# Redesigning a Minibinder Against Hydrogenase Maturation Protease

The target is the hydrogenase maturation protease of Acidihalobacter.

Target sequence: MTRLAILGIGSPFGGDRIAWILVERLRRSRFAPAHDVIVETLDRPGPALLERLQCVERAILVDAVAGGCEPAAWYAEDTFARFASPLSGHAIGLAETLDLGRALGDLPALELLGLRLRADGTADPHACTAGLRLLIRRLRSLSR

Starting binder: MKKKKKLKRKLKKLNKIIIKFKKYLRELIKSGGNSEEDKYDIENLKEIIKIVESKIEKLKKKM

Predicted structure:
């Protein structure tokens, strides 16, 4: 039984909500994944993220990134750290949390969907739509 | 019987991480921590540090 989690990682502040908006749109869409797929929003990287990563075989992490050439794109884990701001003025980011997860135990297969922030920290106006299209395409591929 | 070298490397990595996270916590507290955003980050980081400390203690007992 392969378990998949789709985790929108964000915060209530500024453009950091964009991953939550995407996940909520997925839930309301006719493309919502099956009941055996975890679909959650998480408030910043932290203990809940670490727990979910221990419980699944694959995780799709949706998060905001500073920079990038597209409103949304798939990122390799090592390039994701270069684009995502680990701190919007705060203690730890996704890259540090994933490093900790590796040190604590095995991580699942990870896929990173990055949603572009503009220079002023607001979400790219096309990021959610572009990200949702990429995510739905990937989910259809995984269900085959 | 002899593969404690891997365990020592894991402990060193975790010790580096805990030092870094404790530094972040001290800096966040010094900056005032007055906003709800900062208060949440402080609590979140405290919980992560507890998780790391617990793991370090478990690994030390295997040595």
């Amino acid at each position: 039984m392969t378990r998949l989690a789709i985790l929108g990682i964000g915060s209530p502040f500024g453009g950091d909500r964009i991953a939550w908006i995407l996940v909520e749109r997925l839930r309301r869409s006719r493309f919502a994944p099956a009941h055996d797929v975890i679909v959650e929003t998480l408030d910043r990287p932290g203990p809940a993220l670490l727990e979910r990563l221990q419980c699944v075989e694959r995780a799709i992490l949706v998060d905001a990134v500073a920079g990038g050439c597209e409103p949304a794109a798939w990122y390799a884990e090592d390039t994701f750290a270069r684009f995502a701001s680990p701190l919007s003025g705060h203690a730890i980011g996704l890259a540090e949390t994933l490093d900790l997860g590796r040190a604590l135990g095995d991580l699942p297969a990870l896929e990173l969907l990055g949603l572009r922030l503009r220079a002023d920290g607001t979400a790219d106006p096309h990021a959610c739509t572009a990200g949702l299209r990429l995510l739905i395409r990937r989910l259809r591929s995984l269900s085959r | 019987m002899k593969k404690k070298k891997k365990l020592k490397r894991k402990l060193k990595k975790l010790n580096k991480i805990i030092i870094k996270f404790k530094k972040y916590l001290r800096e966040l507290i010094k900056s005032g921590g007055n906003s709800e955003e900062d208060k949440y980050d402080i609590e979140n980081l405290k919980e992560i540090i507890k998780i790391v400390e617990s793991k370090i203690e478990k690994l030390k007992k295997k040595m």

Every structure and binding outcome here is a computed prediction, with no measurement behind it.

1. The first mutant changes binder Tyr40 to Lys and Lys55 to Ile, both on helix 2. In the starting design, the initial reference, Tyr40 rests against target Asp43 and Arg44 and hydrogen-bonds to the Asp43 backbone, while Lys55 touches target Leu104. Predicted binding is weakened relative to the reference. Ile55 still meets Leu104, but Lys40 retains only Arg44, and binder Asn44 loses its bond to the target Pro45 backbone. The lost bonds, or a positive charge beside Arg44, may be responsible.

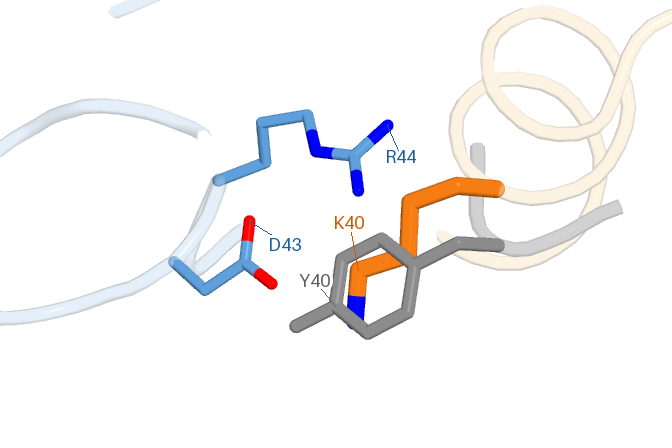
Tyr40 to Lys beside target Asp43 and Arg44, with the old side chain gray, the new one orange and target residues blue. Here and below, any dashes link polar atoms that lie close in one sampled model; a bond that most other predictions lack is treated as absent in the text.

2. Binder Tyr24, which lies against target Ala91 and Ile92, changes to Trp. Binder Asp41, which forms a salt bridge with target Arg44 and touches His90, changes to Arg. Relative to the reference, the pair makes the modelled interaction weaker. No reliable pose emerges, so repulsion between the two arginines is only a conjecture.

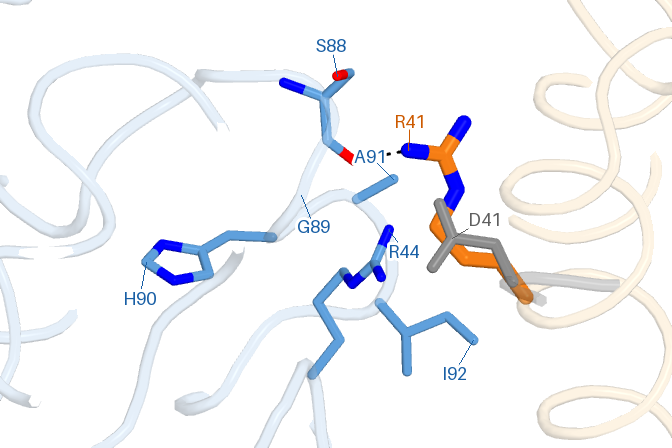
Asp41 to Arg, with target Arg44 and the stretch from Ser88 to Ile92.

3. The replacements are Lys10 to Gln, Tyr24 to Arg and Glu47 to Lys. Binder Lys10 grazes target Ala103 and Leu104, Tyr24 meets target Ala91 and Ile92, and Glu47 touches target Pro47. There is reason to expect much stronger binding. Gln10 and Arg24 hydrogen-bond to the target backbone at Ala103 and Ala91, respectively, while Lys47 stays on Pro47. Binder Arg24 and Lys20 form salt bridges with target Glu96, as does binder Glu37 with target Arg44. This polar network plausibly explains the gain, and the mutant becomes the reference.

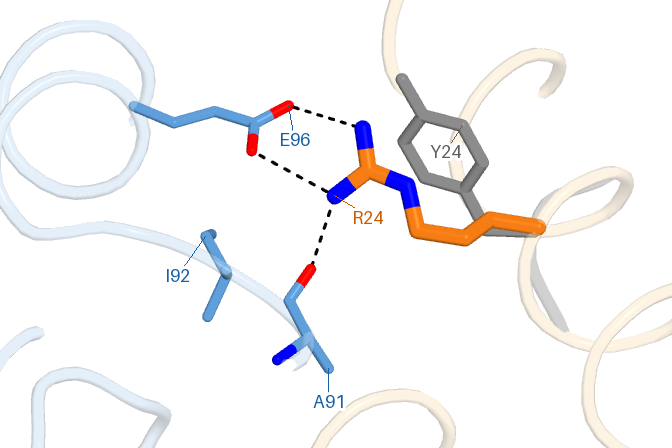
Tyr24 to Arg near target Ala91, Ile92 and Glu96, with the old binder laid onto the new pose.

4. Next come Lys4 to Glu, Asn44 to Asp and Ile48 to Ala. Binder Lys4 has no lasting contact, Asn44 touches target Pro47, and Ile48 touches target Pro47 and Ile92. This mutant is predicted to bind more loosely. Asp44 hydrogen-bonds to target His90, but Ala48 no longer reaches Ile92, and binder Tyr40 loses its backbone bond. An added carboxylate near binder Asp41 may be unfavorable, although the three effects cannot be separated.

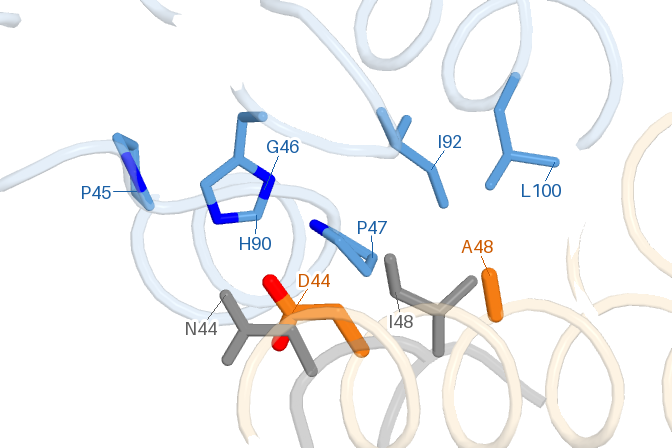
Ile48 to Ala and Asn44 to Asp, with target Pro47, His90 and Ile92.

5. This mutant changes binder Ile17 to Phe and Ile51 to Met. The isoleucines touch target Leu100 and Pro47, respectively. Against the reference, it wins on predicted affinity. Phe17 spreads across target Asp99, Leu100 and Ala103, and Met51 reaches target Leu50 as well as Pro47. The broad ring and the longer, flexible chain probably bury more nonpolar surface. Both replacements are carried forward.

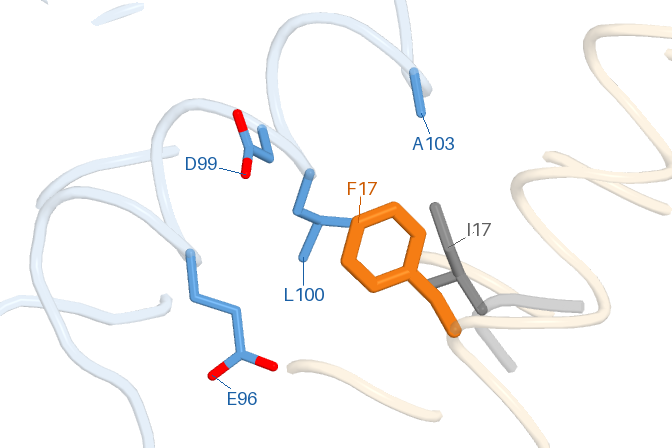
Ile17 to Phe beside target Glu96, Asp99, Leu100 and Ala103.

6. The replacements are Leu14 to Ile, Asp41 to Asn and Leu45 to Met. Binder Leu14 touches target Ala103 and Leu104, Asp41 pairs with target Arg44 and touches His90 and Ala91, and Leu45 also meets Ala91. Computed binding is greatly weakened. Ile14 keeps its partners, but Asn41 retains only Ala91 and Met45 merely brushes His90. The salt bridge from binder Lys20 to target Glu96 disappears along with that from Asp41, so lost charge pairing is a likely contributor.

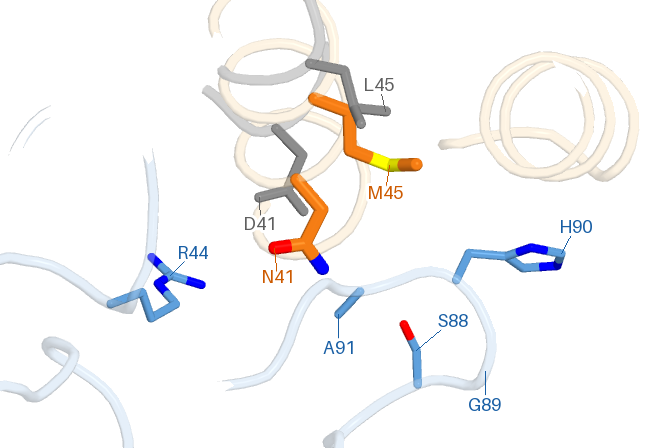
Asp41 to Asn and Leu45 to Met, with target Arg44, His90 and Ala91.

7. Binder Phe21, seated against target Ile92, Glu96 and Leu100, changes to Leu, and binder Lys47, on target Pro47, changes to Tyr. Together they make the predicted interaction much weaker. Tyr47 keeps Pro47 and adds a hydrogen bond to target Glu51, but Leu21 scarcely reaches Ile92 and Leu100. The smaller side chain probably leaves a gap that the new bond cannot offset.

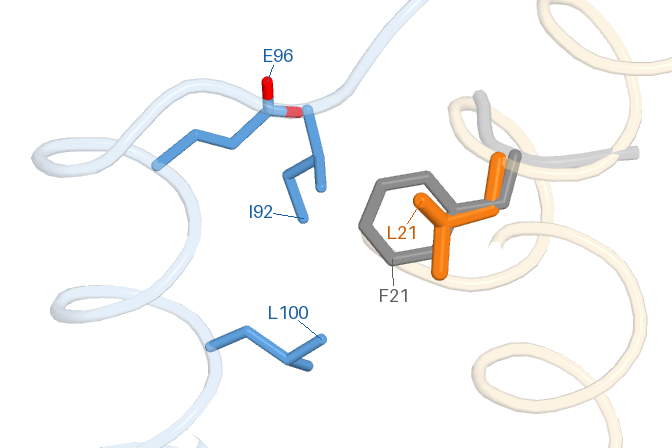
Phe21 to Leu, with target Ile92, Glu96 and Leu100.

8. This mutant combines Gln10 to Arg, Leu14 to Phe and Phe21 to Met on binder helix 1. Gln10 bonds to the target Ala103 backbone, Leu14 touches target Ala103 and Leu104, and Phe21 spans target Ile92, Glu96 and Leu100. Binding is expected to be much weaker. Arg10 preserves the bond and Phe14 adds Leu100, but Met21 holds only Ile92, and binder Phe17 shifts off target Asp99 and Ala103. Removing the ring at position 21 is again a plausible cause.

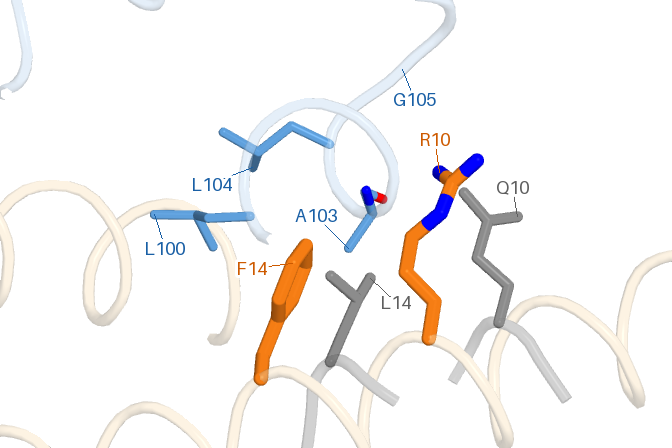
Leu14 to Phe and Gln10 to Arg near target Leu100, Ala103, Leu104 and Gly105.

9. The replacements are Gln10 to Lys, Glu37 to Gln and Lys47 to Glu. In order, the old residues bond to the target's Ala103 backbone, pair with its Arg44 and touch its Pro47. In the model, this mutant binds more loosely. Lys10 loses the hydrogen bond, and Gln37 trades the salt bridge for contact with target Phe13. Glu47 forms its own bridge to Arg44, apparently too little compensation.

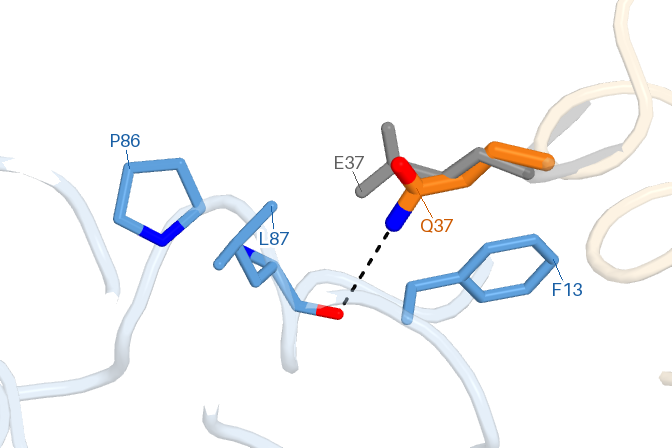
Glu37 to Gln near target Phe13, Pro86 and Leu87, with the old binder superimposed on the new pose.

10. Next are Lys47 to Leu, Ile48 to Ala and Val52 to Ile. Binder Lys47 touches target Pro47, Ile48 touches target Pro47 and Ile92, and Val52 meets target Leu100. The mutant beats the reference on computed affinity. Leu47 covers the target's Pro47, Ala48 and Glu51, while binder Ala48 keeps Pro47 and Ile52 keeps Leu100. Binder Tyr40 moves its hydrogen bond to the target Arg44 backbone, and binder Asp41 bonds to target His90. Because Ile48 to Ala also appears in the weaker mutant 4, the gain probably depends on its companions. All three enter the reference.

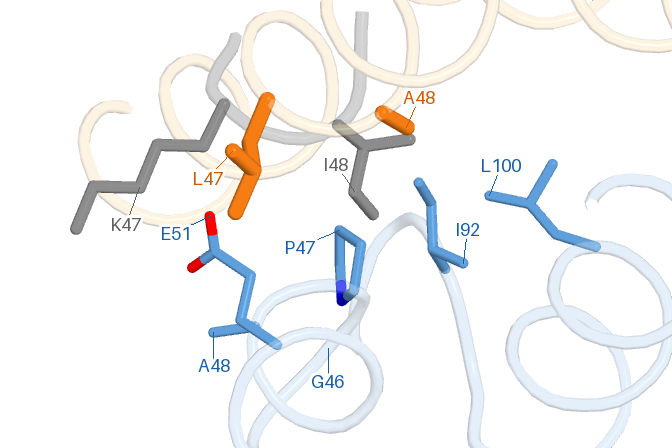
Ile48 to Ala and Lys47 to Leu, with the target's Pro47, Ala48, Glu51 and Ile92.

11. This mutant changes Asn44 to Ala, Leu47 to Asn and Met51 to Leu. Binder Asn44 touches target Pro47, Leu47 covers target Pro47, Ala48 and Glu51, and Met51 now meets target Leu50, Glu51 and Leu104. Predicted binding is weakened relative to the reference. Ala44 and Leu51 make only glancing contacts, and Asn47 makes none that persist. Shorter or more polar side chains seem to leave this patch poorly covered.

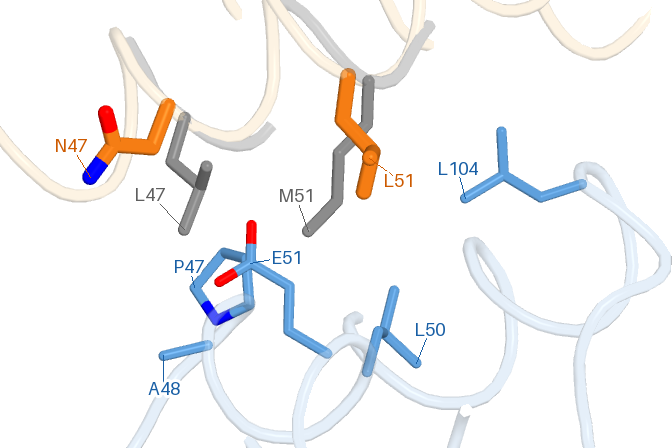
Met51 to Leu and Leu47 to Asn near target Pro47, Leu50, Glu51 and Leu104.

12. The replacements are Leu14 to Ala, Tyr40 to Gly and Leu47 to Ser. Binder Leu14 touches target Ala103 and Leu104, Tyr40 engages target His90 and the Arg44 backbone, and Leu47 covers the target Pro47 patch. They make the modelled interaction far weaker. Ala14 only grazes Leu104, and Gly40 and Ser47 have no stable partners. Lost packing is the likely reason, and glycine may also destabilize helix 2.

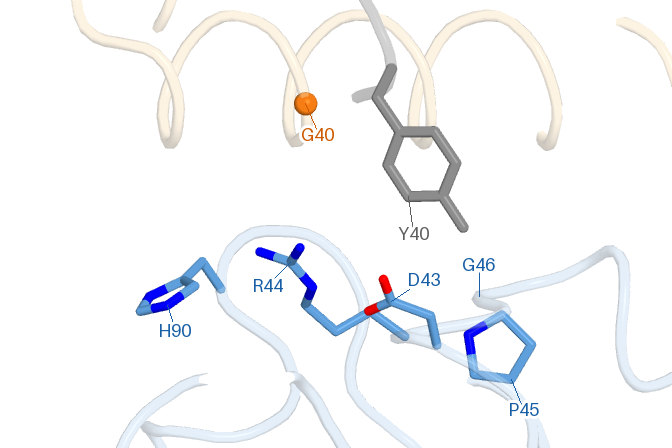
Tyr40 to Gly, with target Asp43 through Gly46 and His90.

13. This mutant combines Glu37 to Arg, Leu45 to Ile and Met51 to Tyr. Binder Glu37 pairs with target Arg44 and touches His90, Leu45 meets target Ala91 and Ile92, and Met51 meets target Leu50, Glu51 and Leu104. There is reason to expect far weaker binding. Ile45 keeps its partners, but Arg37 turns to target Phe13 and Leu87, and Tyr51 sits on target Pro47 and Glu51. The broken salt bridge and the departure from Leu50 and Leu104 may both matter.

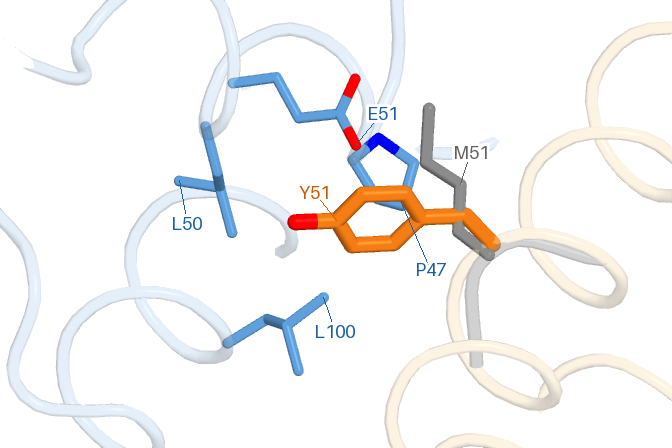
Met51 to Tyr near target Pro47, Leu50, Glu51 and Leu100, with the old binder overlaid on the new pose.

14. Next come Lys20 to Met, Phe21 to Tyr and Ala48 to Leu. Binder Lys20 pairs with target Glu96, Phe21 touches target Ile92 and Glu96, and binder Ala48 meets target Pro47. This mutant is predicted to bind less tightly. Leu48 adds Ile92 and target Leu100, and Tyr21 hydrogen-bonds to Glu96 while exchanging Ile92 for Leu100. Met20, however, cannot form the salt bridge. That loss, or the cost of burying a hydroxyl, may outweigh the added packing.

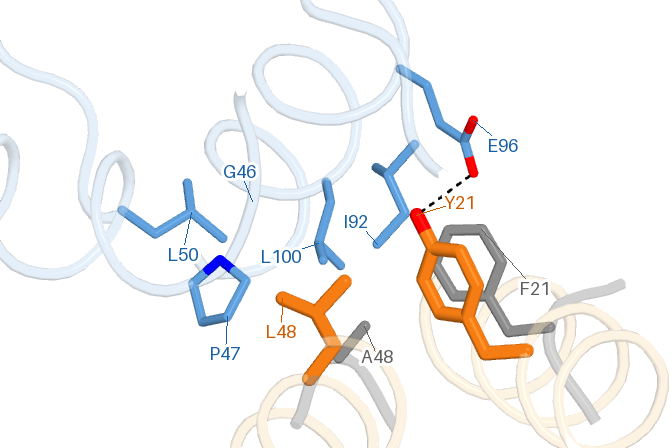
Ala48 to Leu and Phe21 to Tyr, with target Pro47, Ile92, Glu96 and Leu100.

15. The replacements are Tyr40 to Met, Asn44 to Thr and Leu45 to Val. Binder Tyr40 engages target His90 and the Arg44 backbone, Asn44 touches target Pro47, and Leu45 meets target Ala91 and Ile92. The mutant roughly ties on predicted affinity, and the reference stands. Met40 has no lasting contact and Val45 loses Ala91, while Thr44 adds Ile92. Either that addition compensates, or Tyr40 contributes less than its contacts suggest.

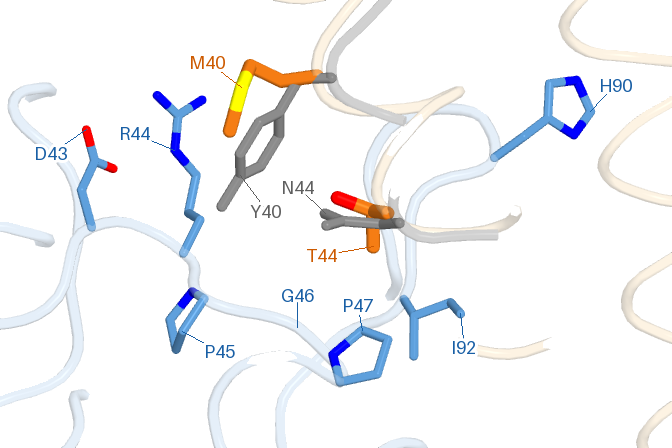
Asn44 to Thr and Tyr40 to Met near target Arg44, Pro47, His90 and Ile92.

16. This mutant changes Glu37 to Tyr, Met51 to Phe and Lys55 to Met. Binder Glu37 pairs with target Arg44, Met51 meets target Leu50, Glu51 and Leu104, and Lys55 touches Leu104 and bonds to its backbone. Computed binding is sharply weakened. Tyr37 hydrogen-bonds to the target backbone from Leu87 to Gly89 but forfeits the salt bridge. Phe51 leaves Leu50 and Leu104, and Met55 loses the backbone bond. As in mutant 13, the new contacts appear to be poor substitutes for the old.

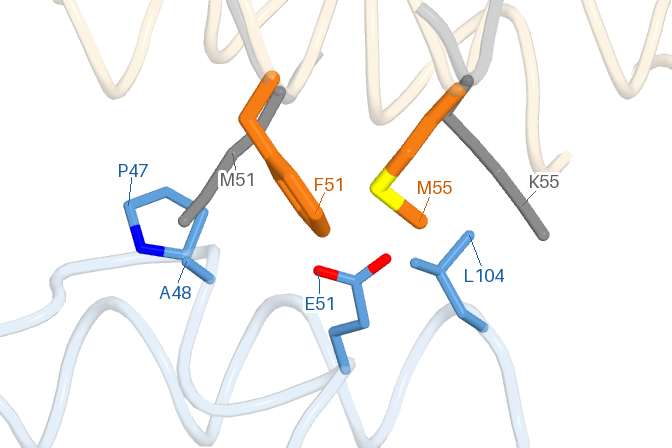
Met51 to Phe and Lys55 to Met near target Pro47, Ala48, Glu51 and Leu104, with the old binder laid onto the new pose.

The best design overall is mutant 10, predicted to bind far more strongly than the start through a confidently modelled interface. It carries Lys10 to Gln, Ile17 to Phe, Tyr24 to Arg, Glu47 to Leu, Ile48 to Ala, Ile51 to Met and Val52 to Ile.

Final binder: MKKKKKLKRQLKKLNKFIIKFKKRLRELIKSGGNSEEDKYDIENLKLAIKMIESKIEKLKKKM

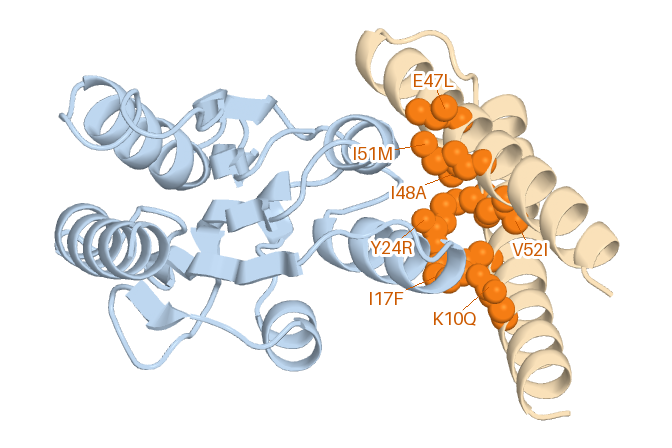
The final complex, with the target pale blue, the binder pale orange and side chains that differ from the start as orange spheres.

The predictions favor a binder that covers two nonpolar regions of this target. On helix 1, binder Leu14, Phe17 and Phe21 together cover target Ile92, Leu100, Ala103 and Leu104. On helix 2, Leu47 and a flexible Met51, accompanied by a small residue at 48, cover the surface around target Pro47 and Leu50, while binder Ile52 meets target Leu100.

Around this packing, they favor positive side chains at binder positions 20 and 24 for target Glu96, acidic ones at 37 and 41 near target Arg44 and His90, and a hydrogen-bond donor such as Gln10 for the target Ala103 backbone. Binder positions 40, 44 and 45 tolerate at least the combination of Met, Thr and Val.

The predictions disfavor replacing binder Phe21, removing the negative charge at 37 or 41, placing a short polar residue at 47, and exchanging Met51 for leucine or an aromatic ring. Since every mutant combines replacements, these preferences are inferences rather than isolated effects.